The starting design was a 64-residue minibinder that the model could not place with confidence on its target, FMN reductase (NADPH) from a Methylococcales bacterium. All structures and binding effects described here were predicted by computation, and none was measured in a laboratory.

Starting binder: MSFNDMLEVMFRLARQGKAQLLDHERDDSGDEPVETYTFLHDNDIVTVTIRGDETFLELRDAND

Target: MSHVVAIAGSISANSKSNELLKFALWHVEASGFSTKIFSLRDMLSNILLADTAKENLYLKQVTEHLNRADAVIISIPFSKATNRSALKIFLEFLPKKALAGKIVLAIATGESQGHLLTINEVLKPVLLELGAIQVLGGLYVSEEQVERDKRGQLLLDKNAQFRFDEKVGELEGKLLQQLDRVAV

A model of the two together, with the target as the first chain:
Amino acid sequence: MSHVVAIAGSISANSKSNELLKFALWHVEASGFSTKIFSLRDMLSNILLADTAKENLYLKQVTEHLNRADAVIISIPFSKATNRSALKIFLEFLPKKALAGKIVLAIATGESQGHLLTINEVLKPVLLELGAIQVLGGLYVSEEQVERDKRGQLLLDKNAQFRFDEKVGELEGKLLQQLDRVAV
Amino acid sequence: MSFNDMLEVMFRLARQGKAQLLDHERDDSGDEPVETYTFLHDNDIVTVTIRGDETFLELRDAND
């Protein structure tokens, strides 16, 4: 069965990009793929700050799930360089070629498409060392397109909804194509 | 499936035994009915609100 790993790259519990990541992962899960999510917040609590045997077990779980994965979805934190640096450090703990042969979908929120390109300058060397050949076109959503109402409910505008559907559908389509090519 | 199909996604996960419907409320006091569904998925409490033809989503940690 195809497996999808999600990496929630924001420290914030209420990050819009982490929520979009979860919504995308739930669509994938409902379509019959197995899924696993890991978060930078948990990593900081259990790996970077603890410096214990627990650190080794968490990284072992991440590595085992990545070895099984056909795709990785990564949420990239909006406008916080500290969060992006912590995400880079986490990715650098992974073994070489951990992303080899995998479909990678990035999800980001920000003011413009240029924010995604700037983020890639920080992450691109790490992703290349991990074996990522190409990031599957990113799901970029501006802050105006992803808002919370006064009850805390998340609302995507129509263009953001269309892009979400397009990118999640593309990921699922490529996963199905990959199953056909490696079917036993 | 679309983003506006998130209620269908959550019901599908519930049918698969991966989520649990916790509550359903309907409020007819306004101009349009408002339907609210609450699910548990792992440690996430997921609230799906249908207002007219729009779907609104809220996530919170079940342990908070």
């Amino acid at each position: 069965m195809s497996h999808v790993v999600a990496i929630a790259g924001s420290i914030s519990a209420n990050s819009k990009s982490n929520e979009l990541l979860k919504f995308a992962l739930w669509h994938v899960e409902a379509s019959g793929f197995s899924t696993k999510i890991f978060s930078l917040r948990d990593m900081l609590s259990n790996i970077l700050l603890a410096d214990t045997a627990k650190e080794n077990l968490y990284l072992k779980q991440v590595t085992e799930h990545l070895n099984r994965a056909d795709a990785v979805i990564i949420s990239i934190p909006f406008s916080k360089a500290t969060n992006r640096s912590a995400l880079k450090i986490f990715l650098e703990f992974l073994p070489k070629k951990a992303l080899a042969g995998k479909i990678v979908l990035a999800i980001a929120t920000g003011e413009s498409q240029g924010h995604l390109l700037t983020i890639n300058e920080v992450l691109k060397p790490v992703l290349l060392e991990l074996g990522a050949i190409q990031v599957l076109g990113g799901l970029y959503v501006s802050e105006e397109q992803v808002e919370r109402d006064k009850r805390g409910q998340l609302l995507l505008d129509k263009n953001a909804q269309f892009r979400f559907d397009e990118k999640v559908g593309e990921l699922e389509g490529k996963l199905l194509q990959q199953l056909d090519r490696v079917a036993v | 499936m679309s983003f506006n199909d998130m209620l269908e996604v959550m019901f599908r996960l519930a049918r698969q035994g991966k989520a649990q419907l916790l509550d359903h409320e309907r409020d007819d006091s306004g101009d349009e009915p408002v339907e609210t569904y609450t699910f548990l998925h792992d440690n996430d409490i997921v609230t799906v609100t249908i207002r007219g033809d729009e779907t609104f989503l809220e996530l919170r940690d079940a342990n908070d």

Each mutant was built from the current lead, initially the starting design, and compared with it. Replacements were carried forward only when a mutant took the lead.

## Mutant 1: L13R

Per the model, L13R probably lowered affinity for the target. It put a charge in place of a hydrophobic side chain on the binder's first helix. Neither version had a reliable placement, so contacts could not explain the loss.

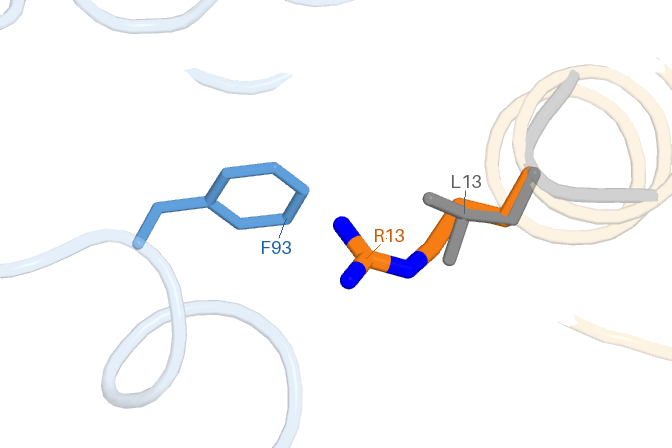
L13R near target Phe93, with the old binder laid onto the new pose; the old side chain is gray, the new one orange and the target residue blue. Each close-up shows one of several predicted models, with close polar atoms joined by dashes; the text goes by what most predictions agree on, which may be fewer bonds.

## Mutant 2: L59Q

L59Q probably impaired predicted binding. Binder position 59, on the fourth strand, went from hydrophobic to polar, but the complex remained too uncertain to interpret.

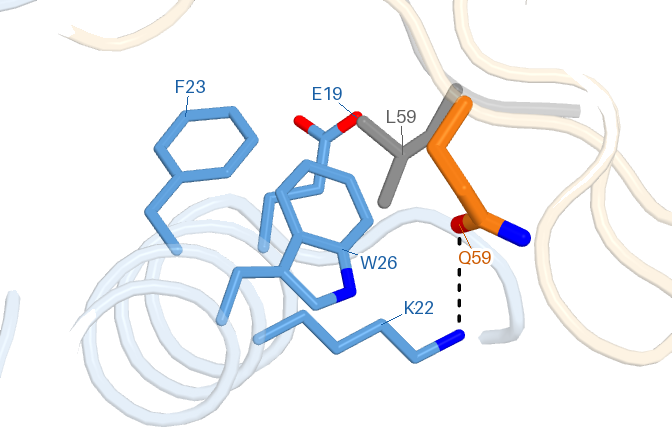
L59Q with target Glu19, Lys22, Phe23 and Trp26.

## Mutant 3: E58R+L59I

What E58R+L59I produced was far tighter predicted binding, and this mutant became the current lead. The binder now had a credible placement. On its fourth strand, Arg58 hydrogen-bonded to the backbone of target Arg151 and lay against Gly152 and Gln153. Binder Ile59 nestled against the target helix bearing Glu19, Lys22, Phe23 and Trp26. The charge reversal, the differently branched hydrophobic side chain, or both could have produced the gain.

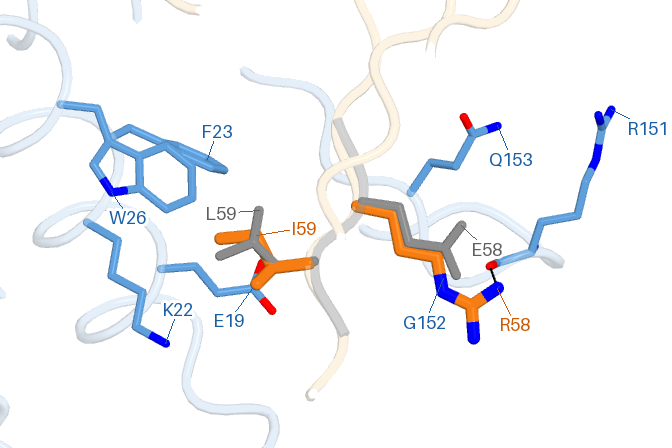
E58R+L59I with target Glu19, Lys22, Phe23, Trp26 and Arg151 to Gln153.

## Mutant 4: M10V+L57R+R58Q

Per the model, M10V+L57R+R58Q probably impaired recognition of the target. On the binder helix, the shorter Val10 lost methionine's contact with target Trp26, and binder Ser2 and Met6 let go of target His27. Binder Arg57 and Gln58 kept their predecessors' contacts, although position 57 now held a charge against target Phe23. That mismatch may have been costly, but no replacement was tested separately.

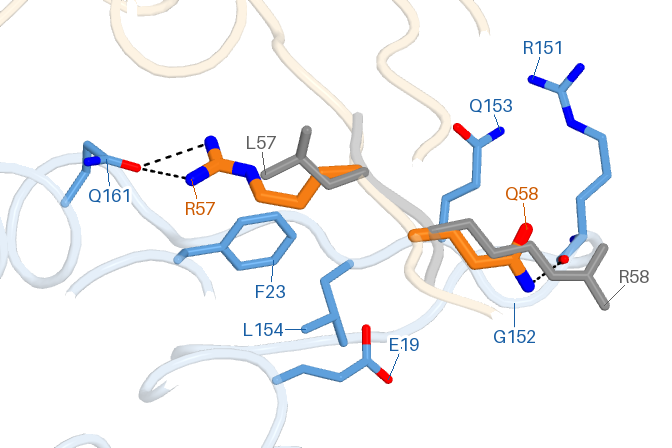
L57R+R58Q with target Phe23 and Arg151 to Leu154.

## Mutant 5: L57F

According to the structural model, L57F increased binding to the target, and it was carried forward. This fourth-strand position kept its backbone hydrogen bond to the backbone of target Leu154, while its packing shifted from target Phe23 to Leu154. Elsewhere, binder Asp44 reached target Lys22, and the backbone of binder Ile59 hydrogen-bonded to target Glu19. The larger ring plausibly seated the paired strands better.

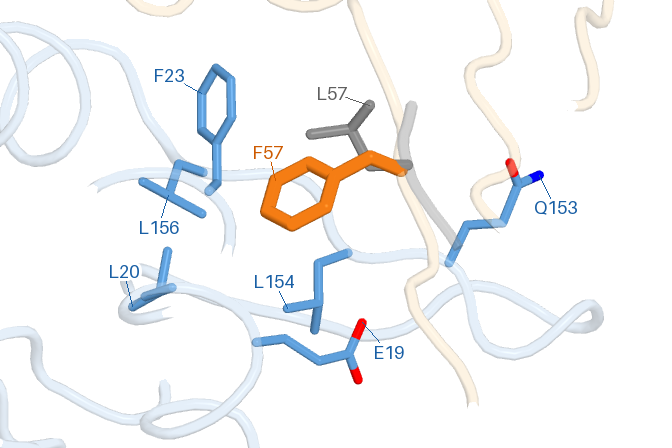
L57F with target Leu20, Phe23, Leu154 and Leu156.

## Mutant 6: L13V+R58E

L13V+R58E was flagged by the model as probably far looser than the current lead. Binder Leu13 had touched target Trp26, Glu29 and Ala30, whereas valine reached only Ala30. In the lead, binder Arg58 made a salt bridge with target Glu19 and hydrogen bonds to Asn14 and the Arg151 backbone; glutamate merely rested on target Gln153. Both reduced helix packing and a negative charge near Glu19 could have contributed.

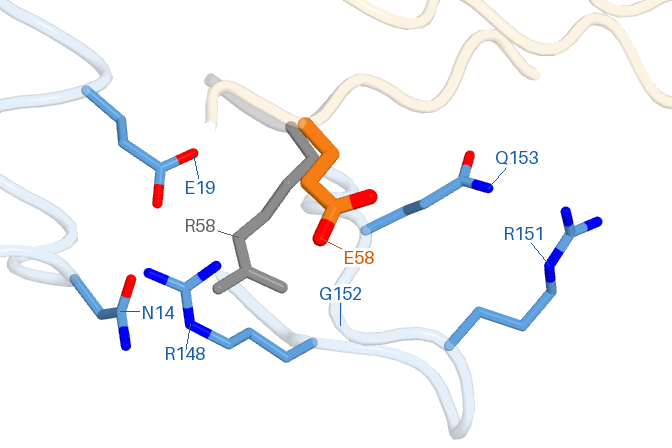
R58E with target Asn14, Glu19, Arg148 and Arg151 to Gln153.

## Mutant 7: R12I

Per the model, R12I probably did not alter affinity, so the lead stood. Either side chain at this binder helix position leaned on target Ala30, suggesting that the contact did not require a charge.

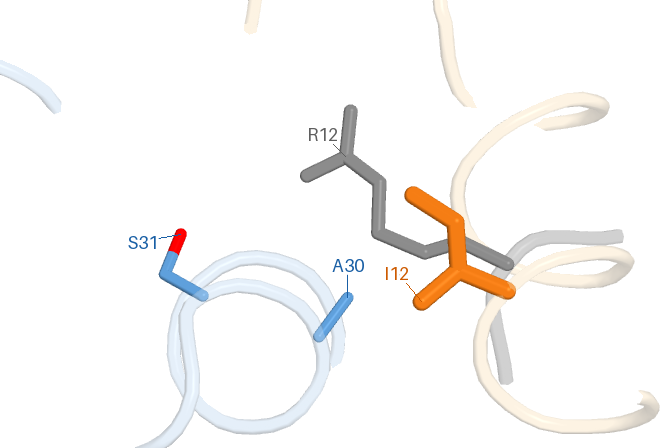
R12I with target Ala30 and Ser31.

## Mutant 8: K18I+V48I

K18I+V48I probably made no difference to predicted binding. In a binder loop, Ile18 touched target Glu29 as lysine had, while position 48 on the third strand made no lasting target contact in either form. A new salt bridge between binder Asp64 and target Arg41 brought no evident benefit.

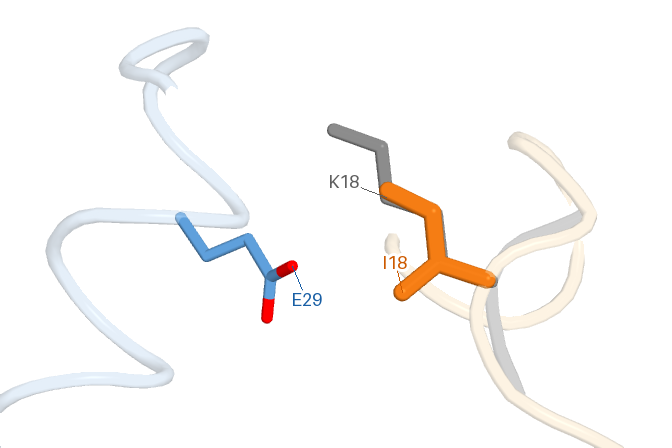
K18I with target Glu29.

## Mutant 9: F3Y+V46H+F56Y

What F3Y+V46H+F56Y produced in the model was essentially unaltered binding. In the binder's opening loop, Phe3 had contacted target Phe23, Leu156, Gln161, Phe164 and Asp165; tyrosine retained only Gln161. On the third strand, binder His46 added target Phe23 to valine's contact with Trp26, and binder Tyr56 stayed against target Gln153 and Leu155. Either gains offset losses, or the Phe3 contacts mattered little.

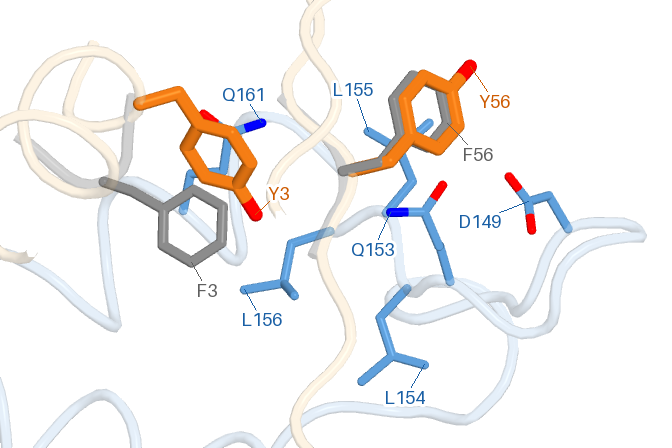
F3Y+F56Y with target Gln153 to Leu156 and Gln161, the old binder laid onto the new pose.

## Mutant 10: H41K

Per the model, H41K probably enhanced recognition of the target, and this mutant took the lead. On the binder's second strand, His41 had rested against target Trp26 and hydrogen-bonded to Glu29. Lysine preserved the packing and turned the hydrogen bond into a salt bridge. It likely suited this spot because its hydrocarbon stem could lie along the ring while its charged tip met the carboxylate.

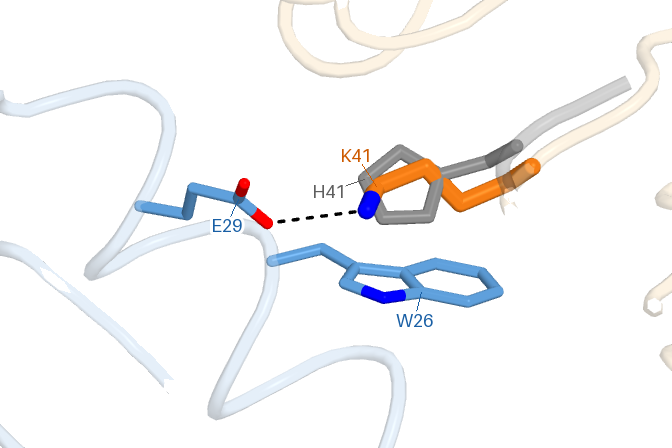
H41K with target Trp26 and Glu29.

## Mutant 11: S2N+K41I+F56W

According to the structural model, S2N+K41I+F56W greatly decreased binding. Binder Ile41 still touched target Trp26 but could not pair with Glu29, and binder Met10 lost its Trp26 contact. Binder Asn2, in the opening loop, settled against target Asp165, while binder Trp56 spread beyond target Gln153 and Leu155 to Glu147, Asp149 and Leu154. The broken salt bridge was a reasonable suspect, though the bulky tryptophan may also have hurt despite its wider reach.

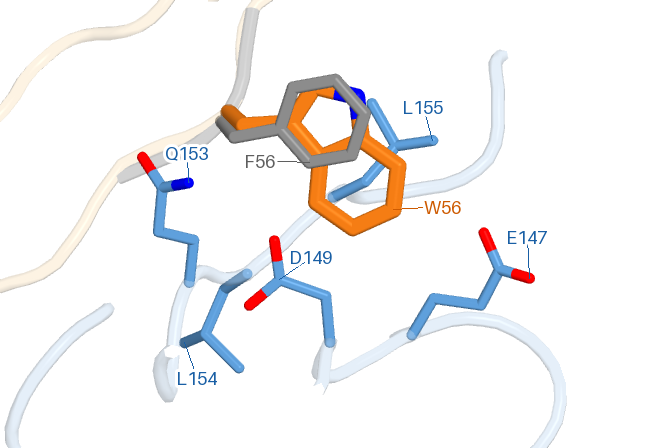
F56W with target Glu147, Asp149 and Gln153 to Leu155.

## Mutant 12: M10Q

M10Q was flagged as probably indistinguishable from the current lead in predicted binding. Binder Gln10 only grazed target Trp26, where methionine had packed against it. This suggested that position 10 contributed little, and that mutant 4 had suffered from more than losing this contact.

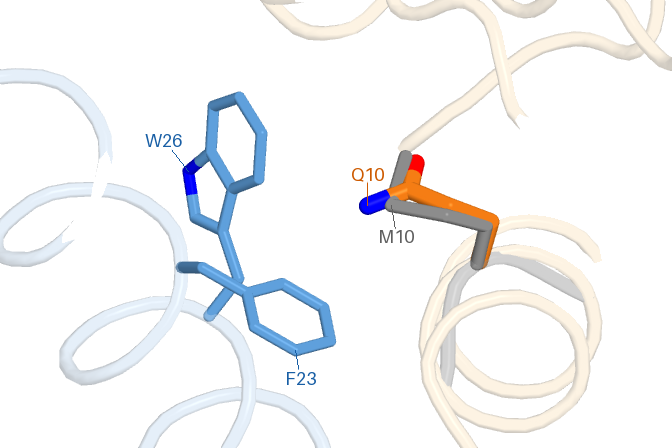
M10Q with target Phe23 and Trp26.

## Mutant 13: Q16M+K18N+R58H

Per the model, Q16M+K18N+R58H probably lowered affinity sharply. In the lead, Gln16 on the binder helix hydrogen-bonded to the backbone of target Ala30, binder Lys18 touched target Glu29, and binder Arg58 engaged target Arg151 to Gln153. The mutant could no longer be placed reliably, so there were no new contacts from which to assign blame.

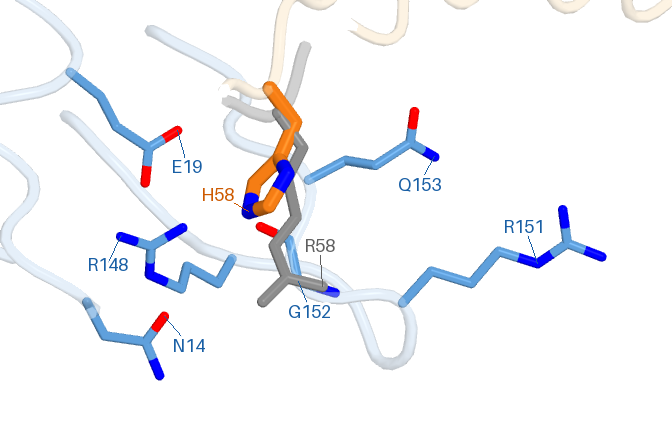
R58H with target Asn14, Glu19 and Arg151 to Gln153, the mutant laid onto the earlier design's pose.

## Mutant 14: F3H+I59Q

F3H+I59Q probably impaired predicted binding severely. Binder His3 gave up the contacts that phenylalanine had made around target Phe164. Binder Gln59 remained beside target Glu19, Lys22 and Trp26 but lost Phe23. A polar amide may have been a poor partner for that aromatic patch, consistent with mutant 2, although the paired replacement left the cause open.

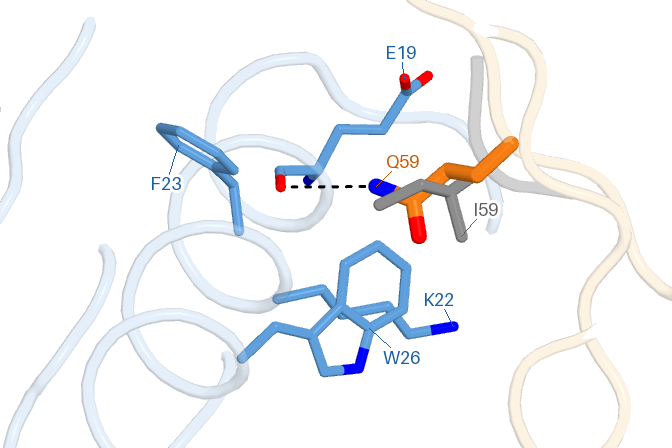
I59Q with target Glu19, Lys22, Phe23 and Trp26.

## Mutant 15: F3N+R12I

What F3N+R12I produced was about the same predicted binding. Binder Ile12 again leaned on target Ala30, and binder Asn3, like histidine before it, had no stable hold on the target. Since R12I alone had been neutral, Phe3 appeared dispensable. By inference, I59Q was the likelier cause of the large loss in mutant 14.

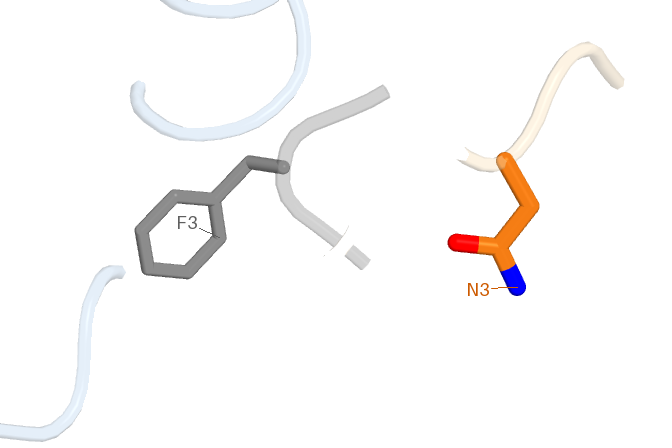
F3N, with the old binder laid onto the new pose and no target residue near enough to draw.

## Mutant 16: L13M+R58Q

Per the model, L13M+R58Q probably impaired recognition of the target. Binder Met13 preserved leucine's contacts with target Trp26, Glu29 and Ala30. Binder Gln58 stayed against target Gly152 and Gln153 but lost the hydrogen bond to the Arg151 backbone. This pointed tentatively to the loss of arginine, even though glutamine removed a positive charge from beside target Arg148.

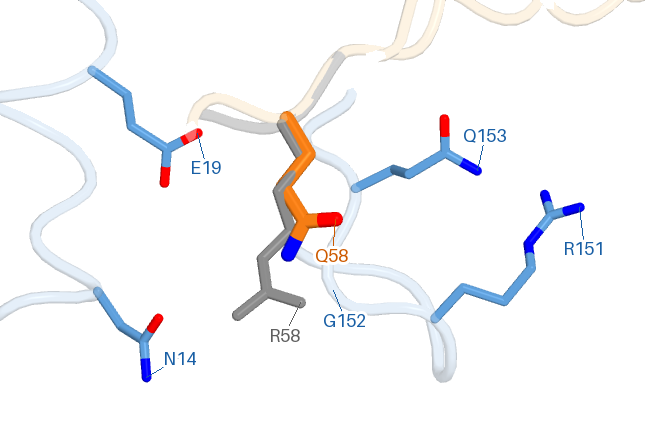
R58Q with target Asn14, Glu19 and Arg151 to Gln153.

## Mutant 17: R12K+V46L+F56Y

According to the structural model, R12K+V46L+F56Y increased binding, and all three replacements entered the current lead. Binder Lys12 kept its contact with target Ala30 and added a hydrogen bond to that residue's backbone. Binder Leu46 stayed on target Trp26, now joined by binder Asp44, and binder Tyr56 still lay against target Gln153 and Leu155. The new bond or a better fit around Trp26 may have helped, but neither was isolated. Binder Arg58 lost its bond to target Arg151, so that bond alone seemed unlikely to explain the preference for arginine.

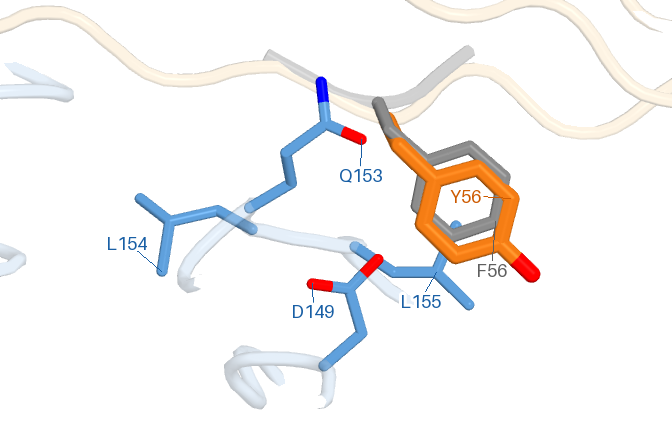
F56Y with target Asp149 and Gln153 to Leu155.

## Mutant 18: R15E

R15E was flagged by the model as probably indistinguishable from the current lead and was not kept. Neither side chain at this binder helix position made a persistent target contact, which likely explained why a charge reversal was tolerated.

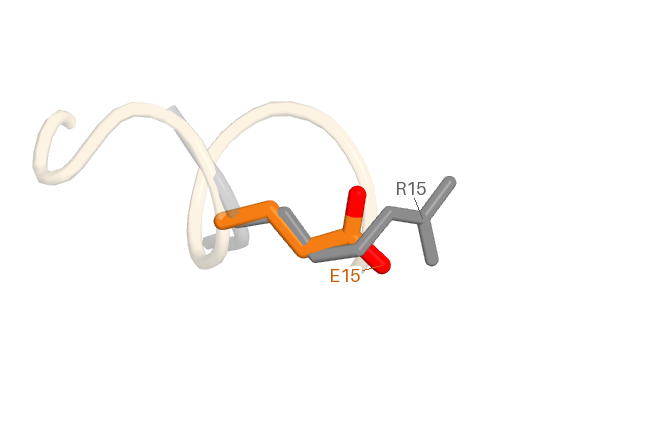
R15E, with no target residue near enough to draw.

## The final design and the target's preferences

The best design was mutant 17, carrying R12K+H41K+V46L+F56Y+L57F+E58R+L59I relative to the start. It had a confidently modelled interface and was predicted to bind far better than the starting design.

Final binder: MSFNDMLEVMFKLARQGKAQLLDHERDDSGDEPVETYTFLKDNDILTVTIRGDETYFRIRDAND

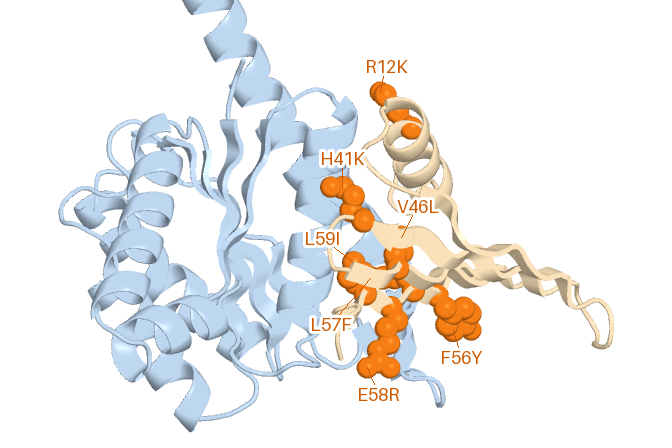
The whole final complex, with the target pale blue, the binder pale orange and side chains that differ from the start as orange spheres.

The predictions favored a binder that paired a strand with the target at Leu154 and covered the target helix from Glu19 to Ala30. On that binder strand, they preferred an aromatic Phe57 against target Leu154 and Leu156, a long, positive Arg58 near target Asn14, Gly152 and Gln153, and a branched, hydrophobic Ile59 against the helix. Around target Trp26 and Glu29, they favored binder Lys41 for its combination of packing and charge, with leucines at binder positions 13 and 46 adding nonpolar cover. Binder Lys12, Leu46 and Tyr56 were supported only as a group.

The predictions argued against glutamine at binder position 59 and arginine at 13. They also disfavored every mutant that gave up binder Arg58 or Lys41, or introduced Arg57 or Trp56, although those replacements always came with others. Binder positions 3, 10, 12, 15, 18 and 48 each accepted at least one replacement with little predicted change in binding.